# Shaping a nanobody against Toll-like receptor 3

The surface this nanobody covers on a fragment of Toll-like receptor 3 runs from a short strand across loops to a helix, mixing hydrophobic side chains with polar groups and exposed backbone.

Target sequence: MKIPSNLSLDTQVLLLQSNLISHTNGELEALVNLTELDFSQNNFSTVEAVGLRSMNHLTTLHLEENQITELPDFCLKNLSNLQELYINHNRINSISAQRLEVFTTC

Starting nanobody: EVQLVESGGGLVQAGGSLRLSCAASGSISSILVMGWYRQAPGKQRVVVASITSDGGTDYSNSVKGRFTISRDNAKNTVYLQMNSLKPEDTAVYYCWLLLTKLRQYWGQGTQVTVSS

Modelled complex:
């Protein structure tokens, strides 16, 4: 399924779980009031493909049950602003010592 | 709100074994990663081992093949089995936890001393 193009600009909660979405192309940029986004059960392979840079008010992001292979860079602007991130049931087999060292300094 | 309590440290002869435990309590929502760090005297705290919510593990090169991290999800407890201990493993070992609220927590540390 594609991301809808006719969403109300005052949308605060967007539920797009259980689709075949693997990335965004700025479709959600206009949703300045968006605080919760559910992309669980999709085809994302990285957190970066979500496009968080354009989601300045997002506080909760669901990415459980995707294809993500590593934890994101927590120094990224809008990722560090999140209050909750759900990333369980992905393909994160391990987190390297180098990744953890960078993560704990942010 | 979250408390981490380490146990299992102590003095051991080189070649020996110790098992560290870390129990997490308090307002625990969802865990992304648990792990063990260590800090030798005068050195920076460095990662030893980690385990993800999906069960994936990773180890520093200095401990691979000798240390095993495991977890008991029902008890919110992480373990570090340390075999074939060497004097260079002497350090304070810290339990570490990252929750889905992007909050990290540290234990107070447990001393491990390996004599030659």
């Amino acid at each position: 399924m594609k991301i809808p193009s006719n969403l109300s600009l005052d949308t605060q909660v967007l539920l797009l779980q259980s689709n075949l979405i693997s990335h965004t192309n700025g479709e959600l940029e206009a949703l300045v009031n968006l605080t919760e986004l559910d992309f669980s059960q999709n085809n994302f392979s990285t957190v970066e493909a979500v496009g968080l840079r354009s989601m300045n008010h997002l506080t909760t992001l669901h990415l459980e049950e995707n294809q993500i292979t590593e934890l994101p860079d927590f120094c990224l602007k809008n990722l560090s602003n999140l209050q909750e991130l759900y990333i369980n049931h992905n393909r994160i087999n391990s987190i390297s010592a180098q990744r953890l060292e960078v993560f704990t300094t942010c | 709100e979250v408390q981490l309590v380490e146990s299992g440290g102590g003095l051991v002869q080189a070649g020996g074994s110790l098992r560290l435990s870390c129990a997490a309590s308090g307002s625990i929502s969802s865990i992304l990663v648990m792990g063990w760090y260590r800090q030798a005297p005068g050195k920076q705290r460095v990662v030893v081992a980690s385990i993800t919510s999906d069960g994936g593990t990773d180890y520093s090169n200095s401990v691979k093949g000798r240390f095993t991290i495991s977890r008991d999800n029902a008890k919110n407890t992480v373990y570090l089995q340390m075999n074939s201990l060497k004097p260079e493993d002497t350090a304070v070992y810290y339990c570490w936890l990252l929750l889905t609220k992007l909050r990290q927590y540290w234990g107070q540390g447990t001393q491990v001393t390996v004599s030659s």

All structures and changes in binding described here come from computer prediction, with no laboratory measurement. Residues are numbered sequentially along each chain, not by an antibody scheme. Each trial mutates the parent, meaning the best design so far.

## Trial 1: G56Y

What happens when Gly56 in the binder's CDR2 loop, which grazes target Ile92, Asn93 and Ser94, becomes tyrosine?

Predicted affinity is lower, and the parent stays. The variant has no reliable pose to inspect, but a large ring may be hard to fit so near the target loop.

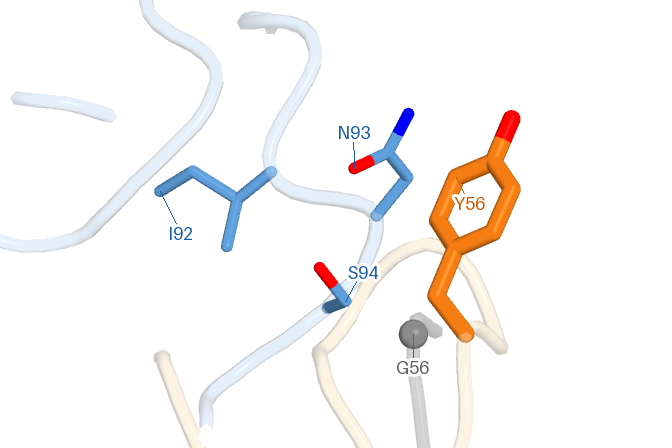
G56Y beside target Ile92, Asn93 and Ser94, with the old side chain in gray, the new one in orange and target residues in blue. The close-ups each come from a single predicted structure, whose polar contacts are dashed; some don't hold up in repeat predictions, and the text doesn't count them.

## Trial 2: T52Y and D58N

Binder Thr52 hydrogen-bonds to the backbone of target Ile92 and rests against Ile92, Ser94 and Ile95. Binder Asp58 lies along target Ser94 to Ser96 and bonds to the Ala97 backbone. How do tyrosine at 52 and asparagine at 58 fare?

Computed binding goes down, so neither is kept. The resulting pose is uncertain. Crowding at 52 is plausible, though either mutation could be responsible.

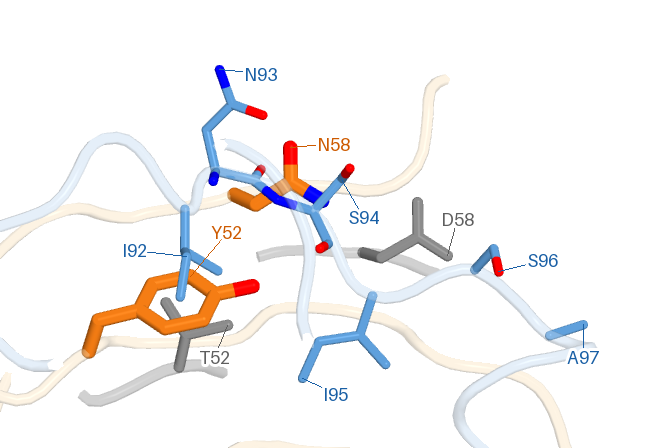
T52Y and D58N along target Ile92 to Ala97.

## Trial 3: L32I

Does it matter if Leu32 in CDR1, which touches target Ile87, becomes its isomer isoleucine?

Predicted affinity is about the same, and the parent keeps leucine. Ile32 retains target Ile87 and also reaches Leu71, suggesting that a similar hydrophobic side chain serves about equally well.

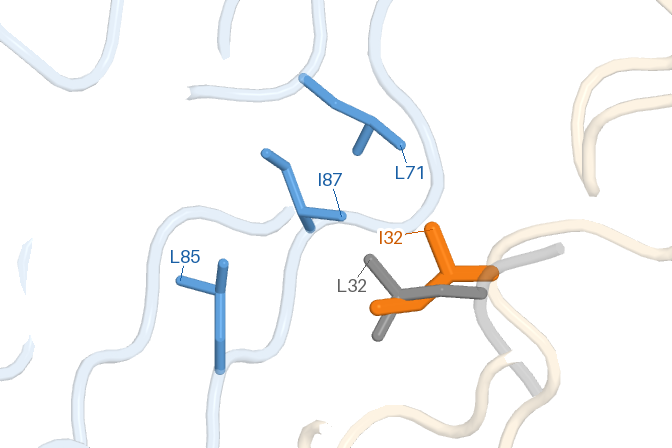
L32I with target Leu71, Leu85 and Ile87.

## Trial 4: D54P

Asp54 in CDR2 hydrogen-bonds to the backbone of target His89 and Asn90. What does proline do in its place?

Computed binding goes up, and D54P joins the parent. Pro54 loses those bonds and only brushes target Ile92, so the contacts do not explain the gain. Proline may steady the loop, or spare it the cost of partly burying a charge.

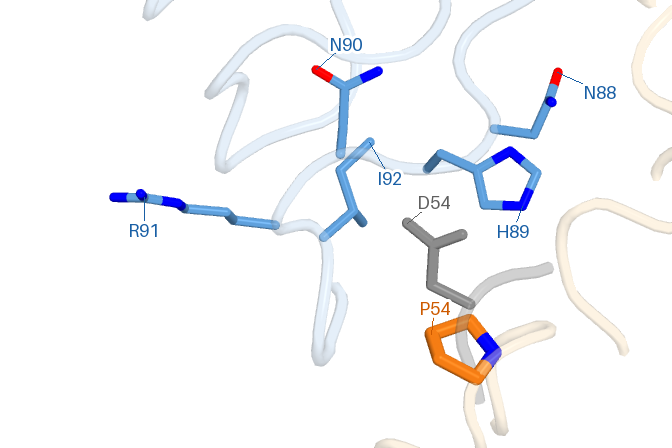
D54P near target Asn88 to Ile92.

## Trial 5: L102Y

Leu102 in CDR3 sits against target Phe74, Leu82 and Leu85. How does tyrosine compare?

Predicted affinity is higher, and the mutation is carried forward. Tyr102 contacts target Pro72, Leu76, Leu85, Ile87 and Phe103, and both it and binder Lys101 form backbone hydrogen bonds with target Leu85. Binder contacts around target Leu100 and Thr104 also rearrange. The broad ring probably fills this hydrophobic patch better while settling CDR3 against the strand.

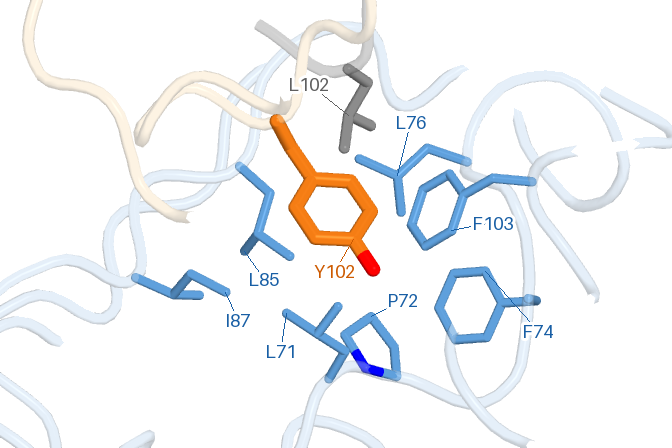
L102Y among target Pro72, Phe74, Leu76, Leu85, Ile87 and Phe103.

## Trial 6: L98I and Q104F

Binder Leu98 and Gln104, in CDR3, both lean on target Phe103, and the leucine also meets target Leu71. What if they become isoleucine and phenylalanine, respectively?

Computed binding goes down sharply, and the pair is dropped. No dependable complex emerges. Earlier branching at 98 or a ring at 104 might disturb the fit around target Phe103, but their effects cannot be separated.

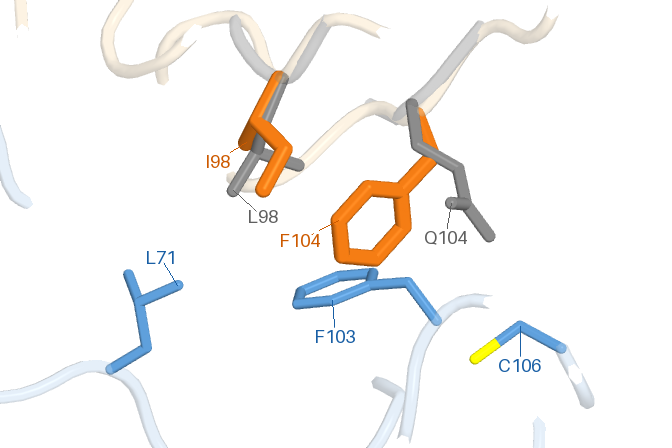
L98I and Q104F laid onto the parent's pose, with target Leu71, Phe103 and Cys106.

## Trial 7: S50T

Ser50 in CDR2 makes glancing contact with target Ile95 and Leu100. What is the effect of threonine, which adds a methyl group?

Predicted affinity is much lower, so serine stays. The variant cannot be placed with confidence. Light contact need not mean spare room, and the methyl may crowd the target or the binder's own neighboring residues.

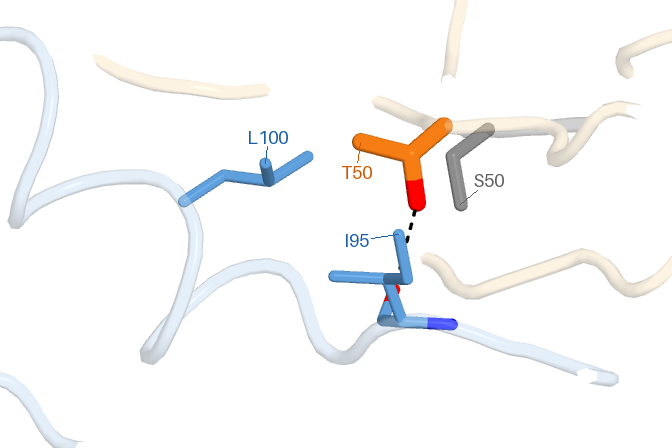
S50T next to target Ile95 and Leu100.

## Trial 8: K101T

What follows when threonine replaces CDR3 Lys101, which lies against target Tyr86 and pairs its backbone with that of target Leu85?

Computed binding hardly moves, and the parent is retained. Thr101 makes the same contacts, which suggests that lysine's length and charge matter little here.

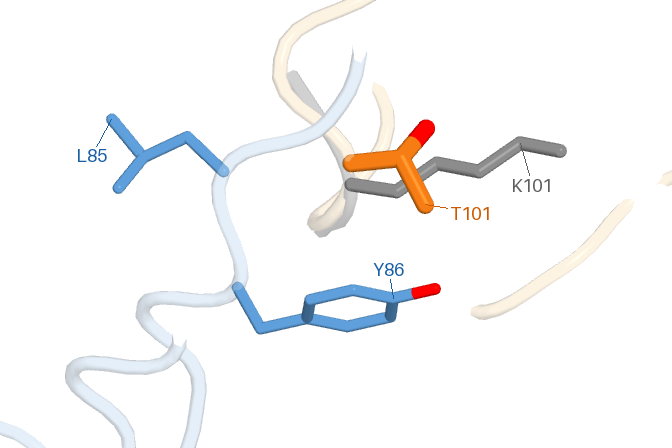
K101T with target Leu85 and Tyr86.

## Trial 9: T52Q and W96L

Binder Thr52 now bonds to the backbone of target Asn93 and touches Asn93 to Ile95, while Trp96 in CDR3 covers target Leu100 and Phe103. How does the design respond to glutamine at 52 and leucine at 96?

The pair gives far lower predicted affinity and is discarded. Its contacts are too uncertain to read. Glutamine may be too long for the backbone bond, leucine too small to cover the helix, or both.

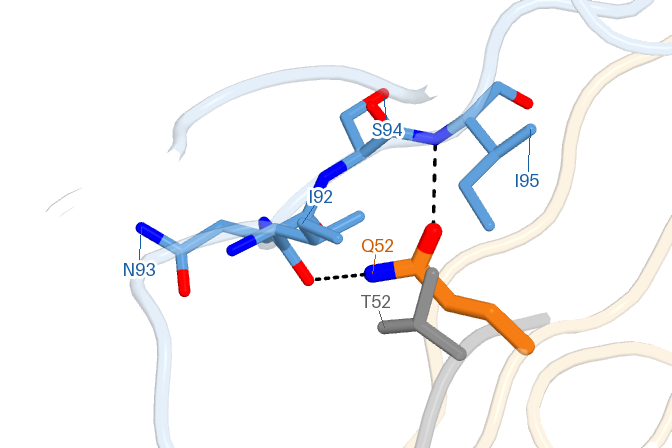
T52Q beside target Ile92 to Ile95.

## Trial 10: G56N and D58Y

In this parent, binder Gly56 skims target Asn93, and binder Asp58 only lightly meets target Ile95 to Ala97. What comes of asparagine at 56 with tyrosine at 58?

Computed binding goes up, and both enter the parent. Asn56 hydrogen-bonds to the backbone of target Asn93 and contacts Asn93 and Ser94, while binder Tyr58 rests on target Ala97 and Leu100. Elsewhere, packing is gained at target Phe74, Ile92 and Leu100, though binder Lys101 loses its backbone bond. An amide facing backbone and a ring facing hydrophobic residues both seem well matched, but neither can be credited alone.

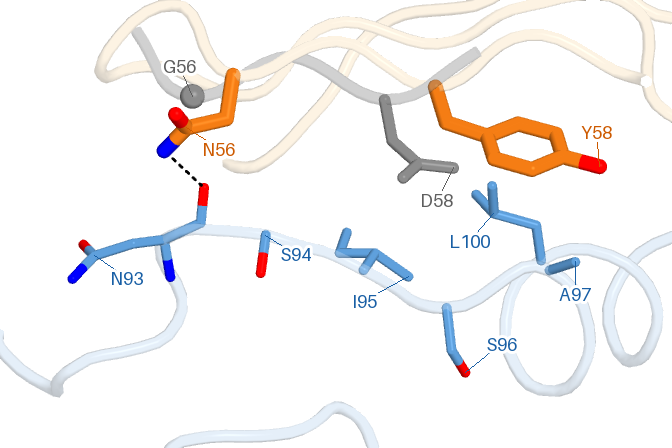
G56N and D58Y with target Asn93 to Ala97 and Leu100.

## Trial 11: L32F

Binder Leu32 now touches target Ile87 and Ile92. How does phenylalanine fare there?

Predicted affinity is far lower, and leucine remains. No trustworthy pose is found. Since isoleucine is tolerated, the likely difficulty is the ring's size and rigid shape.

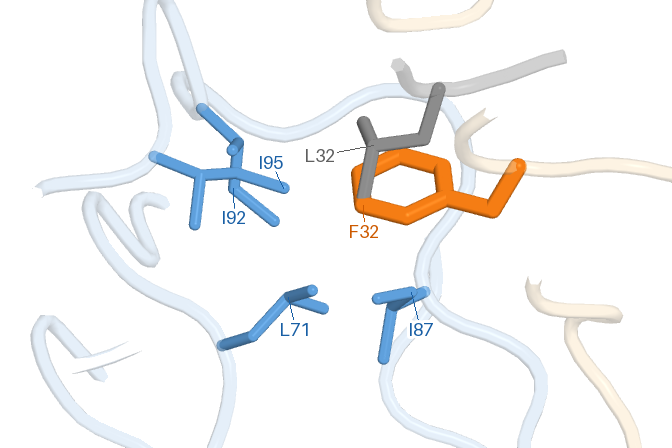
L32F among target Leu71, Ile87, Ile92 and Ile95.

## Trial 12: Q104E

What if binder Gln104, resting against target Phe103, becomes glutamate, similar in shape but negatively charged?

Predicted affinity is higher, making this the new parent. Glu104 still contacts target Phe103. In the binder's framework, Tyr37 shifts its packing from target Leu100 to Phe103, and binder Val47 loses its hold on target Glu101. These changes do not clearly explain the gain. Attraction to target Lys77 is conceivable, but no salt bridge is seen.

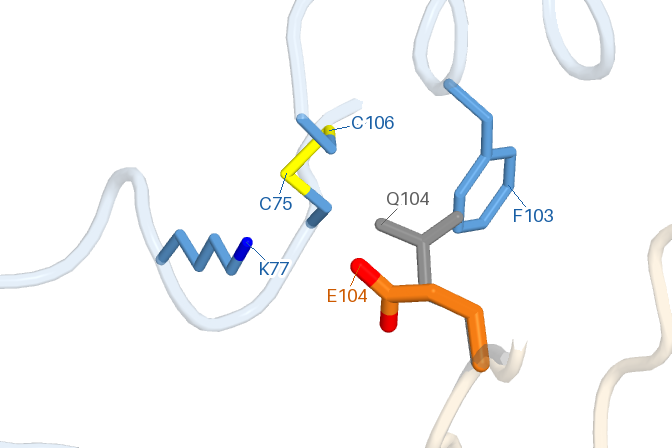
Q104E with target Cys75, Lys77, Phe103 and Cys106.

## Trial 13: T52Y

Binder Thr52 still lies along target Asn93 to Ile95, bonded to the Asn93 backbone. What does tyrosine do here as a single mutation?

Computed binding goes down steeply, and the parent stands. Although the pose is unreliable, the loss this time belongs to position 52. The ring probably neither fits threonine's space nor reproduces its short-range hydrogen bond.

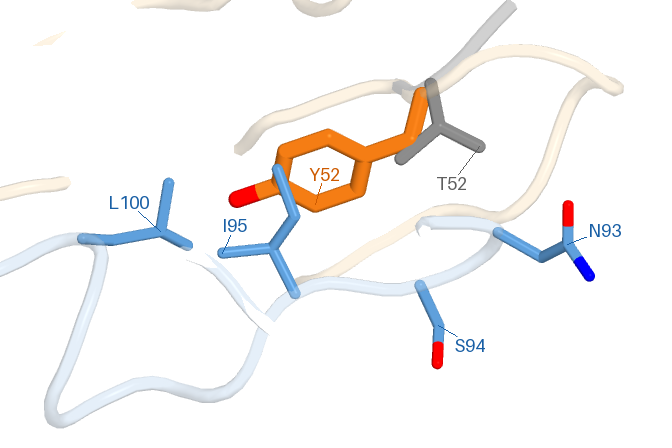
T52Y laid onto the parent's pose, with target Asn93 to Ile95 and Leu100.

## Trial 14: L32F and T100I

Binder Leu32 contacts target Ile92. Thr100 in CDR3 touches target Asn88 and pairs backbone to backbone with target Ile87. What results from phenylalanine at 32 plus isoleucine at 100?

With predicted affinity much lower, neither is adopted. No clear binding arrangement appears. L32F could account for the loss, as trial 11 suggests, so the effect of T100I is unknown.

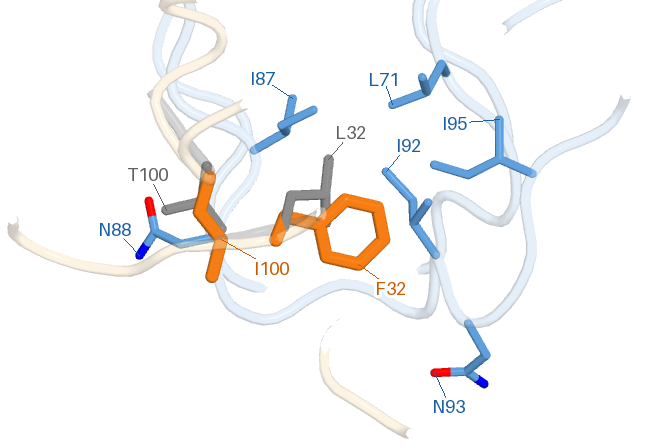
L32F and T100I laid onto the parent's pose, near target Ile87, Asn88 and Ile92.

## Trial 15: L32N

How does polar asparagine compare with binder Leu32 against target Ile92?

Computed binding goes down a long way, and leucine is kept. The new contacts cannot be assigned reliably. Asparagine is near leucine in size, so the probable cost is placing an amide against a hydrophobic surface.

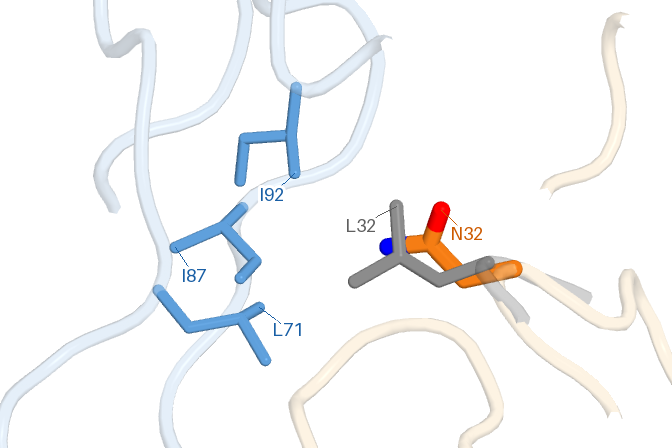
L32N laid onto the parent's pose, with target Leu71, Ile87 and Ile92.

## Trial 16: Y102L

Binder Tyr102 contacts target Pro72, Phe74, Leu76, Leu85 and Phe103. Its hydroxyl bonds to the Phe74 backbone, and its main chain to that of Leu85. What happens on returning to leucine?

Predicted affinity is far lower, so tyrosine stays. The variant has no convincing pose. Leucine lacks both the ring and the hydroxyl, and the interface may have come to depend on them as other mutations accumulated.

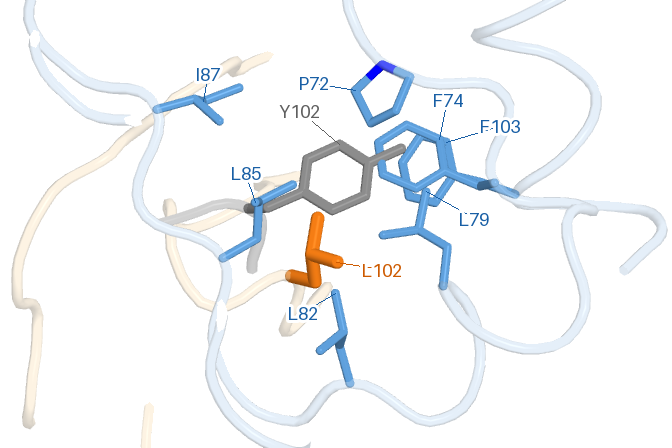
Y102L among target Pro72, Phe74, Leu82, Leu85 and Phe103.

## The resulting design

The best design is the one from trial 12, carrying D54P, G56N, D58Y, L102Y and Q104E. Its predicted affinity is far higher than the starting nanobody's, and its interface is modelled with confidence.

Final sequence: EVQLVESGGGLVQAGGSLRLSCAASGSISSILVMGWYRQAPGKQRVVVASITSPGNTYYSNSVKGRFTISRDNAKNTVYLQMNSLKPEDTAVYYCWLLLTKYREYWGQGTQVTVSS

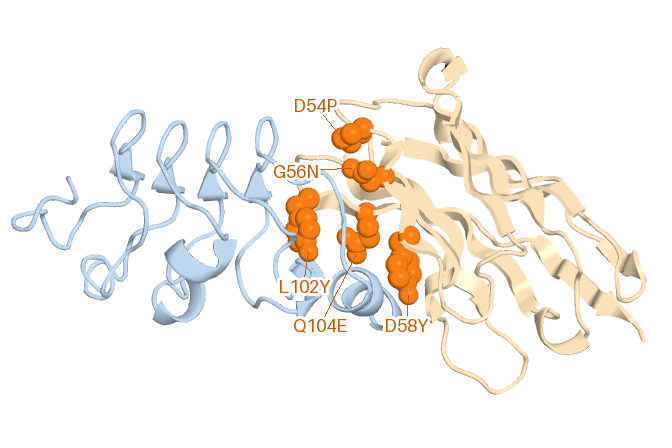
The whole final complex, with the target in pale blue, the binder in pale orange and side chains that differ from the start as orange spheres.

## What this target wants from a binder

In CDR3, the predictions favor tyrosine at binder position 102, spanning the hydrophobic patch around target Phe74, Leu76 and Leu85 while the loop pairs with the target's backbone. Binder position 101 accepts lysine or threonine. Around target Phe103, they favor glutamate over glutamine at binder 104, alongside Trp96 and Leu98, although those hydrophobic residues are changed only in paired mutations.

In CDR2, they favor small hydroxyl side chains, specifically Ser50 and Thr52, with proline at 54. Binder Asn56 and Tyr58 are favored as a pair, offering a hydrogen bond to the target loop and a ring to the helix. In CDR1, position 32 does best with a medium aliphatic residue, leucine or isoleucine.

The predictions argue against aromatic rings at binder positions 32, 52 and 56, an amide at 32, even an extra methyl at 50, and giving up the tyrosine at 102.